# Fitting two helices against a response regulator receiver protein

How can one small binder satisfy a surface where oily side chains lie among charges, amides and backbone groups? This site on a response regulator receiver protein from Chloroflexota mixes them all, across helices and loops. Covering nonpolar surface is generally favorable, but a polar group that loses its water needs a new partner.

The target sequence: MPINVLVVDDNRVFRNSFCELLNACYDHLQIIPAGDGSAALSLTRQISFDLIILDYELTTFSGGDIVRRLRARGAPLPPIIFISAHPDLPVIARLHMVSGYLQKPIDADTLHAVLDPFIKQPTMRSAGPILWRIRASERES

The starting minibinder: NEEGKRRIQKHLDFVKEQFKLLFDDYFDREGDGDGGIYTMKHPDDPSKIEKFIQELIEFIELALLNYPKLIEKIKAEQ

Here is the predicted structure of the unmutated complex.
């Protein structure tokens, strides 16, 4: 079972390159990109994501606005990781109570340090093939 | 090790394609092959020039921080 990851960033070339880096660092990801907040909000109604990587500095909506709208739905949310060059990103991430942050520029070591807890299941790593994470809506049948 | 060379070339091709996409967003190209001429779509709009440069910088920073390490990792695996 793939891990569904939403990546939201309005810089298309950065977004494509970041998704390529994620695929180089992790197996079993299904990465769905979004170029703006409206697309992100629409996709989260259609797909149950396991992780959301969300640019705080989007053109139309801030990442904070998106988090507030998602929380207003009242359903449990997957981990949300802010991504930004904003100098106050650590404070911003704490203010919005998201699961973590990635300060641009990003390298693979930082990517692993922040994302491994949400992507990897440590108990499964040493037991053989990676077992799929089962979400009720996607695998109940 | 031919599989390692193939993987490295795949990443170089990806980087090249991203540069083409970025240039295509901000420039028009006239002519074919090496004789083509690039003309900026919005030469009089400073915000478009600034955005092009900003997007280029973000892409280059990601590539510089990660691409050499990725190549070294592939070589070590081969």
């Amino acid at each position: 079972m793939p891990i569904n990851v939403l990546v939201v960033d309005d810089n298309r070339v950065f977004r494509n390159s970041f998704c390529e880096l994620l695929n180089a660092c992790y197996d079993h990801l299904q990465i769905i990109p979004a170029g703006d907040g409206s697309a992100a909000l629409s996709l989260t109604r259609q797909i149950s994501f396991d992780l959301i990587i969300l640019d705080y500095e989007l053109t139309t909506f801030s990442g904070g606005d998106i988090v507030r709208r998602l929380r207003a739905r009242g359903a449990p949310l997957p981990p949300i990781i802010f991504i930004s060059a904003h100098p106050d990103l650590p404070v911003i991430a704490r203010l919005h109570m998201v699961s973590g942050y990635l300060q641009k520029p990003i390298d693979a070591d930082t990517l692993h340090a922040v994302l491994d807890p949400f992507i990897k299941q440590p108990t499964m790593r040493s037991a053989g093939p990676i077992l799929w994470r089962i979400r009720a809506s996607e695998r109940e049948s | 090790n031919e599989e390692g060379k193939r993987r490295i070339q795949k990443h170089l091709d990806f980087v090249k394609e991203q540069f083409k996409l970025l240039f295509d967003d901000y420039f028009d190209r006239e002519g074919d092959g090496d004789g083509g001429i690039y003309t900026m779509k919005h030469p009089d709009d400073p915000s478009k020039i600034e955005k092009f440069i900003q997007e280029l910088i973000e892409f280059i920073e990601l590539a510089l921080l990660n691409y050499p390490k990725l190549i070294e990792k592939i070589k070590a695996e081969q």

Every structure and outcome here is a model's prediction, and none is a laboratory measurement. Each candidate is made from the running best, initially the starting design, and compared with it. Target residues are always marked as such; all others are the binder's.

## Helix 2 and the target's loops

What does E58I, in helix 2, do to the starting design? It makes binding less likely, by the model. E58 forms a hydrogen bond with target N11 and a salt bridge with target K104, and isoleucine can supply neither. Their loss is a plausible cause, though the candidate cannot be placed reliably on the target.

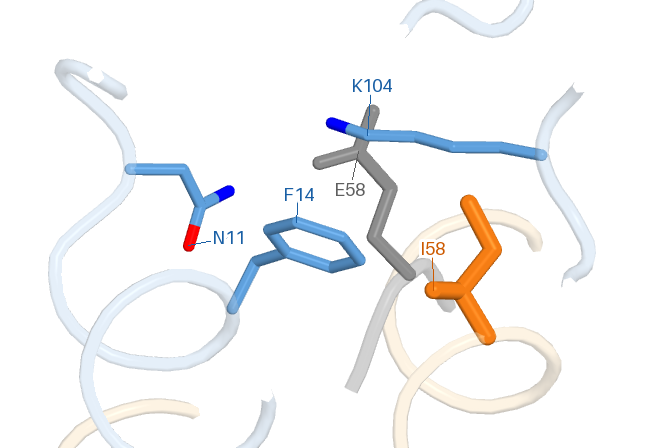
E58I, with the old side chain in gray, the new one in orange, and target N11, F14 and K104 in blue. Each close-up shows one of several predicted models, with close polar atoms joined by dashes; some don't hold up in repeat predictions, and the text doesn't count them.

How does E55N+K73I fare? It is inferior by the score. E55 rests against target N11, while K73 only grazes target A24. The mutations remove two charges and leave the binding arrangement uncertain, so neither can be blamed alone.

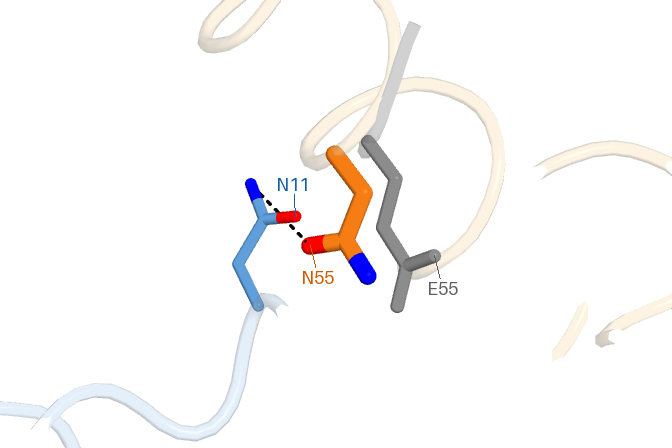
E55N beside target N11.

What follows from the conservative pair L65V+K69R? The candidate is about level by the score and is not kept. L65 lies against target P105 and D107, whereas V65 meets target L21 and A108. R69 reaches target C25 in place of lysine's glancing contacts with target D107 and D109. One set of contacts seems to replace another of similar worth.

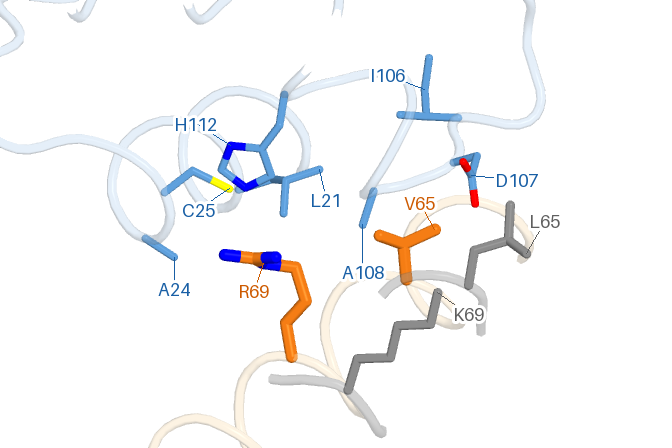
L65V+K69R among target L21, A24, C25, I106, D107, A108 and H112.

Where does E55Y+E58L rank? It is far inferior by the score. Two acids beside target N11 become an aromatic and an aliphatic residue, and the salt bridge to target K104 is no longer possible. No dependable placement emerges. Together with E58I, this suggests that the starting design relies on its polar contacts here.

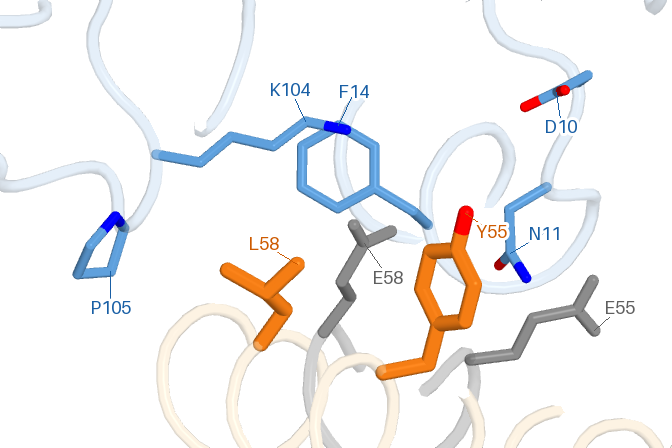
E55Y+E58L near target D10, N11, F14, K104 and P105.

## The target's helical face and its flanks

What is the effect of F14L, in helix 1? Binding becomes far less likely, by the model. The binder's F14 spreads its ring over target N16, S17 and E20. Leucine is also hydrophobic, but it is smaller and lacks a flat face, so it probably covers this stretch poorly. The model cannot say with confidence where the candidate sits.

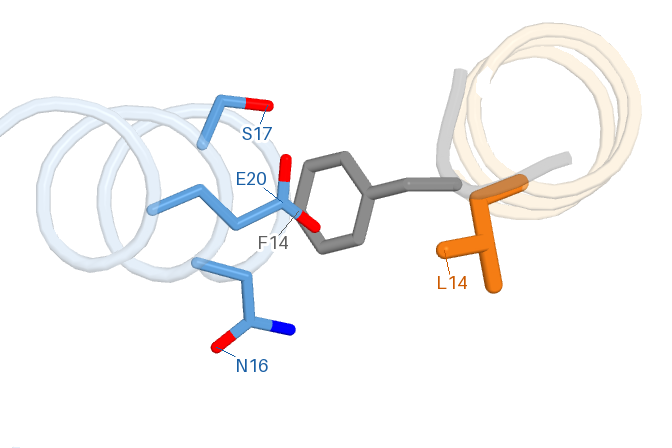
F14L against target N16, S17 and E20.

How does K51Q+E61N, in helix 2, compare? It is far superior by the score and becomes the running best. K51 only brushes target T59, and Q51 has no consistent partner. N61 keeps glutamate's contact with target P105 and adds a hydrogen bond to the backbone of target I106. A short, neutral amide can both donate and accept hydrogen bonds, which suits an exposed backbone. That is the likelier explanation, although the two mutations are not tested apart.

The surrounding contacts shift too. E55 takes over the hydrogen bond to target N11 from E58, L65 gains target A108, N66 gains target E20, and F59 loses target S17.

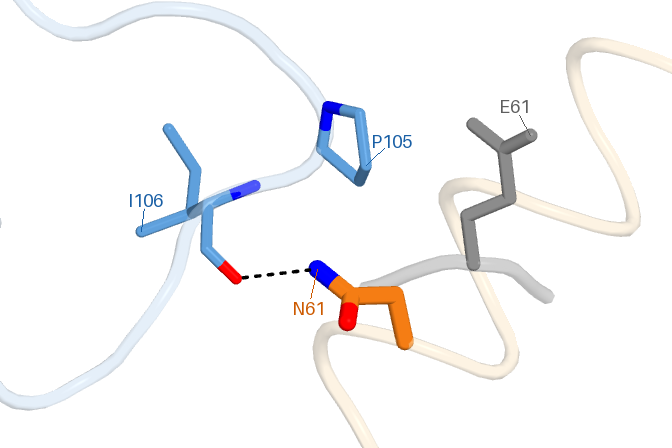
E61N beside target P105 and I106.

Does D25H, in helix 1, change the prospects? Hardly: the candidate is about as likely to bind, by the model, and D25 stays. Aspartate forms a salt bridge with target R12, while histidine makes no lasting contact. The bridge apparently adds little, as is common when water competes for both charges.

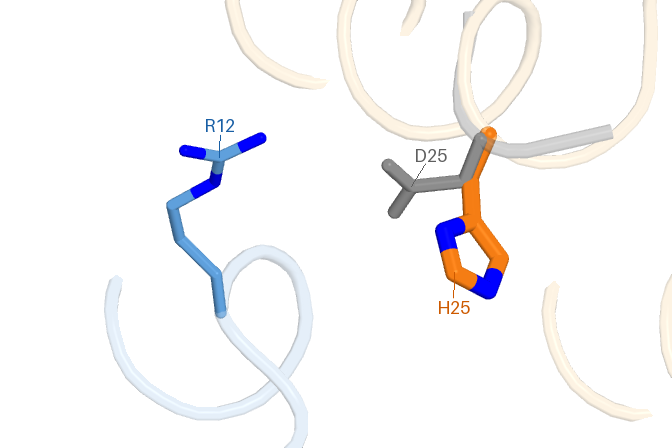
D25H near target R12.

## The contact face of helix 2

What comes of N66P+K73R? The pair is far inferior by the score. In the running best, N66 touches target E20 and L21. K73 now lies against target A24, hydrogen-bonds to the backbone of target N23 and pairs with target D27. The candidate's own contacts are too uncertain to read. Arginine preserves the charge, whereas proline lacks the backbone hydrogen that a helix uses, making proline the stronger but unproven suspect.

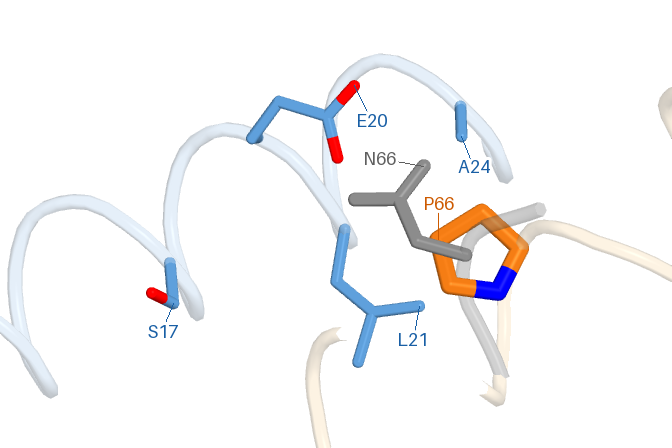
N66P near target S17, E20, L21 and A24.

How does the binder respond to L65Y? By the model, it is far less likely to bind. L65 nestles among target L21, I106 and A108. Tyrosine keeps only the last of these and meets target D107. Elsewhere, N66 gains a hydrogen bond to the backbone of target L21, but E58 loses its salt bridge with target K104. The larger ring may fit this nonpolar patch badly and displace the helix.

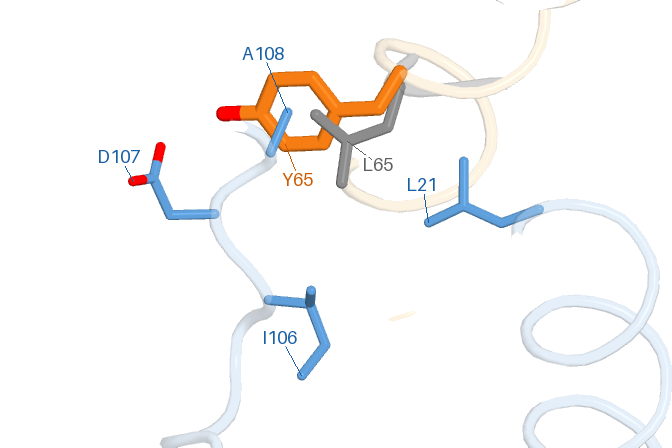
L65Y among target L21, I106, D107 and A108.

What difference does the added hydroxyl of F59Y make? It leaves the candidate far inferior by the score. F59 touches target V13, and Y59 keeps that contact while adding target S17, so the contacts do not explain the drop. One possibility is that the hydroxyl gives up water without finding a hydrogen bond.

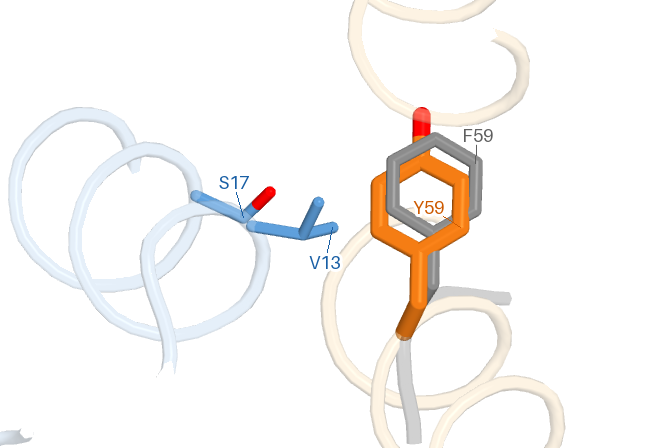
F59Y beside target V13 and S17.

Where does E55P+E58D land? This candidate is far less likely to bind, by the model, and its position on the target is unresolved. Proline cannot reproduce the side-chain hydrogen bond from E55 to target N11, and it may distort the helix. Aspartate retains the charge of E58 but has less reach toward target F14 and K104. Either mutation could be responsible.

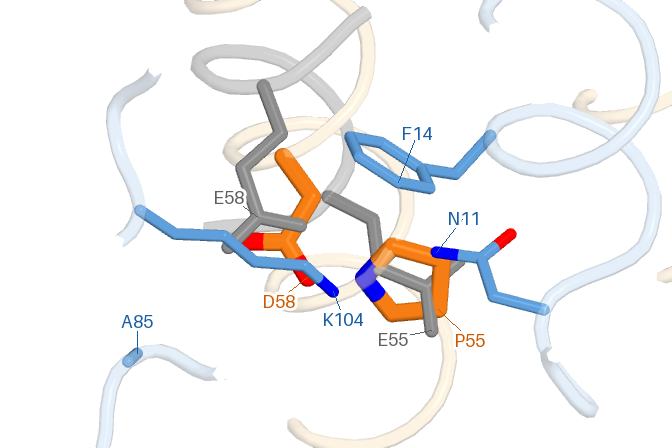
E55P+E58D near target N11, F14, A85 and K104.

What about E58M alone? The score puts it roughly level with the running best, which stays. Methionine gives up the salt bridge but still lies against target F14 and K104, and it adds target P105. Nonpolar contact, perhaps including the hydrocarbon part of the target lysine, seems to make up for the missing charge.

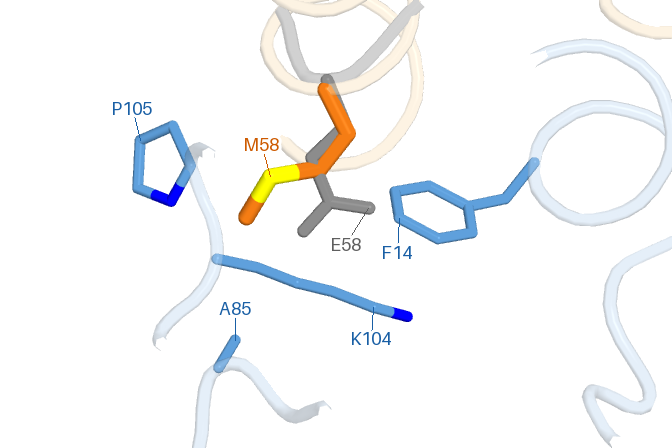
E58M among target F14, A85, K104 and P105.

How does F23L+E58I perform, with one mutation in each helix? It is superior by the score, and both mutations carry forward. Position 23 has no regular contact with the target before or after. I58 keeps the contacts with target F14 and K104 without the salt bridge, setting an aliphatic group beside an aromatic ring.

E58I alone is inferior in the starting design, so context seems to matter. With E55 now bonded to target N11 and N61 to the backbone of target I106, glutamate may be dispensable at position 58. F23L could also help through the binder's own fold, and the credit cannot be divided.

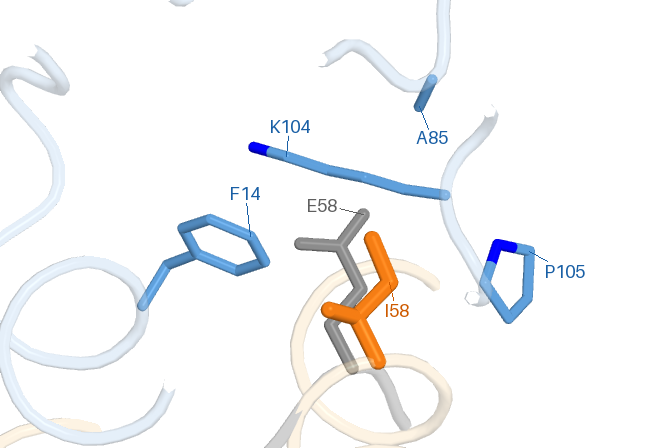
E58I among target F14, A85, K104 and P105.

What happens with the adjacent mutations L65F+N66K? The model finds binding far less likely. K66 retains contact with target E20 and L21, reaches target A24 and forms a salt bridge with target E20. However, F65 touches only target A108, losing target L21 and I106, and K69 loses target A24. The resemblance to L65Y suggests that a ring fits poorly at position 65, although lysine may share the blame.

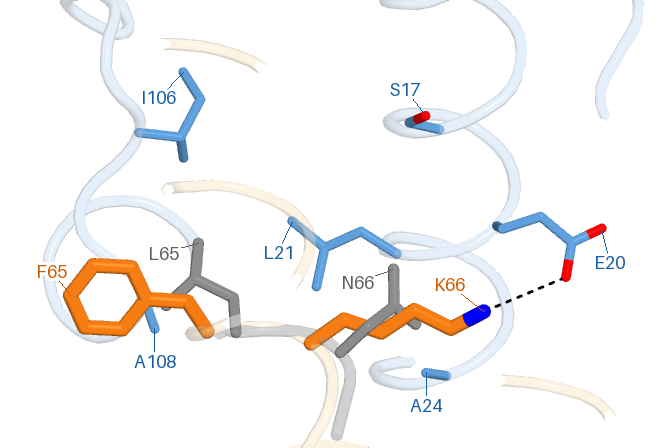
L65F+N66K near target S17, E20, L21, A24, I106 and A108.

## Nonpolar patches and their polar borders

How does L21Y+F59D measure up? By the score it is far inferior. The binder's L21 leans on target R12, and F59 covers target V13; no trustworthy arrangement is predicted for their replacements. A carboxylate is a poor partner for valine, and a dislike of polarity there would fit F59Y too. The effect of L21Y cannot be separated out.

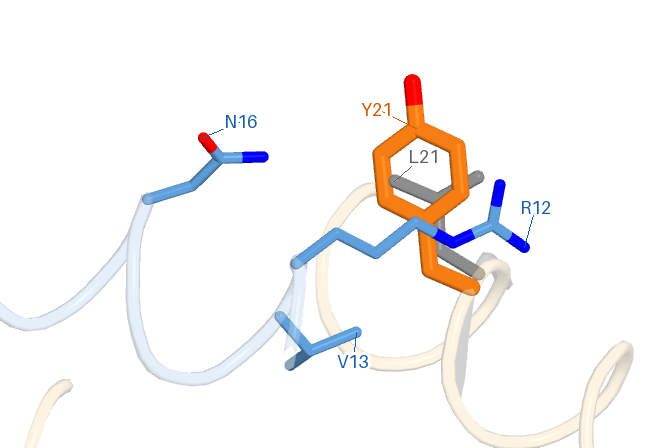
L21Y, with the candidate laid onto the earlier design's pose, near target R12, V13 and N16.

What is the result of N61L+L65E? Binding is far less likely, by the model. The leucine side chain cannot make the hydrogen bond from N61 to the backbone of target I106, and glutamate would bring a charge among target L21, I106 and A108. Both mismatches are plausible, but they are inferred from the old contacts because the new ones are uncertain.

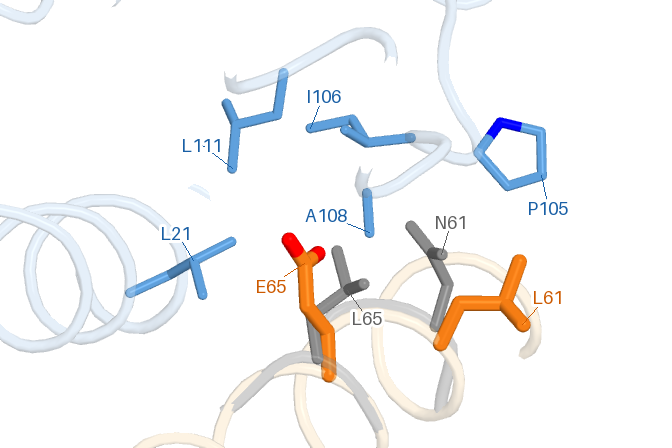
N61L+L65E, with the candidate laid onto the earlier design's pose, near target L21, P105, I106, A108 and L111.

What does N66T do? It makes binding more likely, by the model, and is kept. Threonine touches target E20 and L21 just as asparagine does. The gains appear elsewhere: H11 lies against target E20 and hydrogen-bonds to it, and K69 reaches target H112. With a methyl and a hydroxyl, compact threonine may suit this half-oily, half-polar spot and let both helices settle.

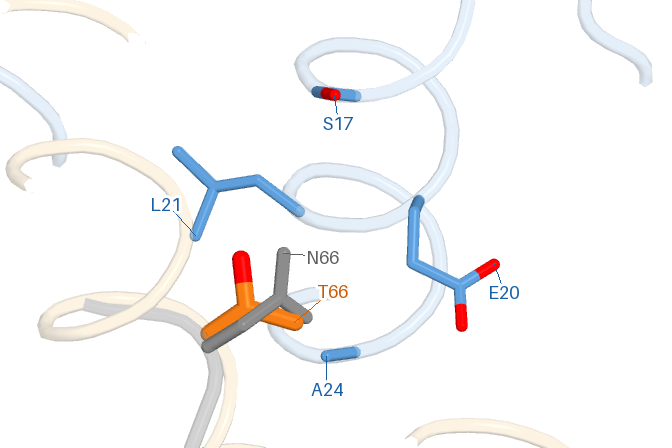
N66T beside target S17, E20, L21 and A24.

## The whole interface

The overall best design carries F23L+K51Q+E58I+E61N+N66T. It is far superior to the start by the score, and its interface is predicted with confidence.

Its sequence: NEEGKRRIQKHLDFVKEQFKLLLDDYFDREGDGDGGIYTMKHPDDPSKIEQFIQELIIFINLALLTYPKLIEKIKAEQ

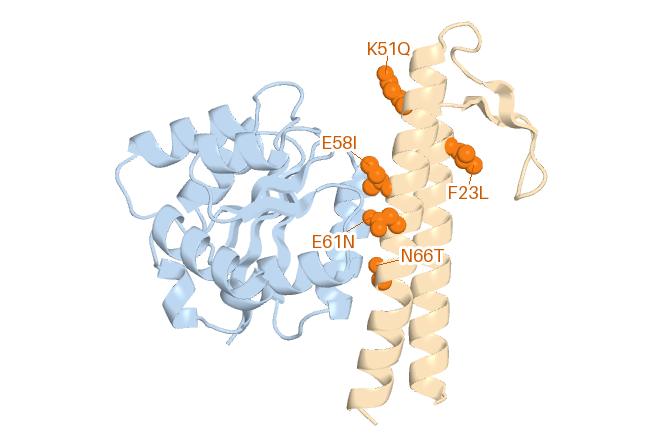
The final complex, with the target in pale blue, the binder in pale orange, and side chains that differ from the start as orange spheres.

What, then, does this target want from a binder? The predictions favor a closely fitted nonpolar center: phenylalanine at position 14 across target N16, S17 and E20, phenylalanine at 59 against target V13, and an aliphatic residue such as leucine at 65 among target L21, I106 and A108. L62 also sits centrally, against target F14, S17 and F18, though no candidate tests it.

Around that center, they favor short, neutral polar side chains: asparagine at 61, bonded to the backbone of target I106, and threonine at 66 beside target E20 and L21. Position 58 accepts glutamate, methionine or isoleucine in designs where E55 and N61 make their hydrogen bonds. The support for N61 and I58 comes from paired mutations. Salt bridges are a weaker guide, since the one from D25 appears dispensable and the one from K66 does not rescue its candidate.

The predictions disfavor shrinking position 14 to leucine, adding polarity at 59, and placing an aromatic ring at 65. On the less direct evidence of paired mutations, they also argue against a negative charge at 65, the loss of glutamate at 55, and proline within helix 2.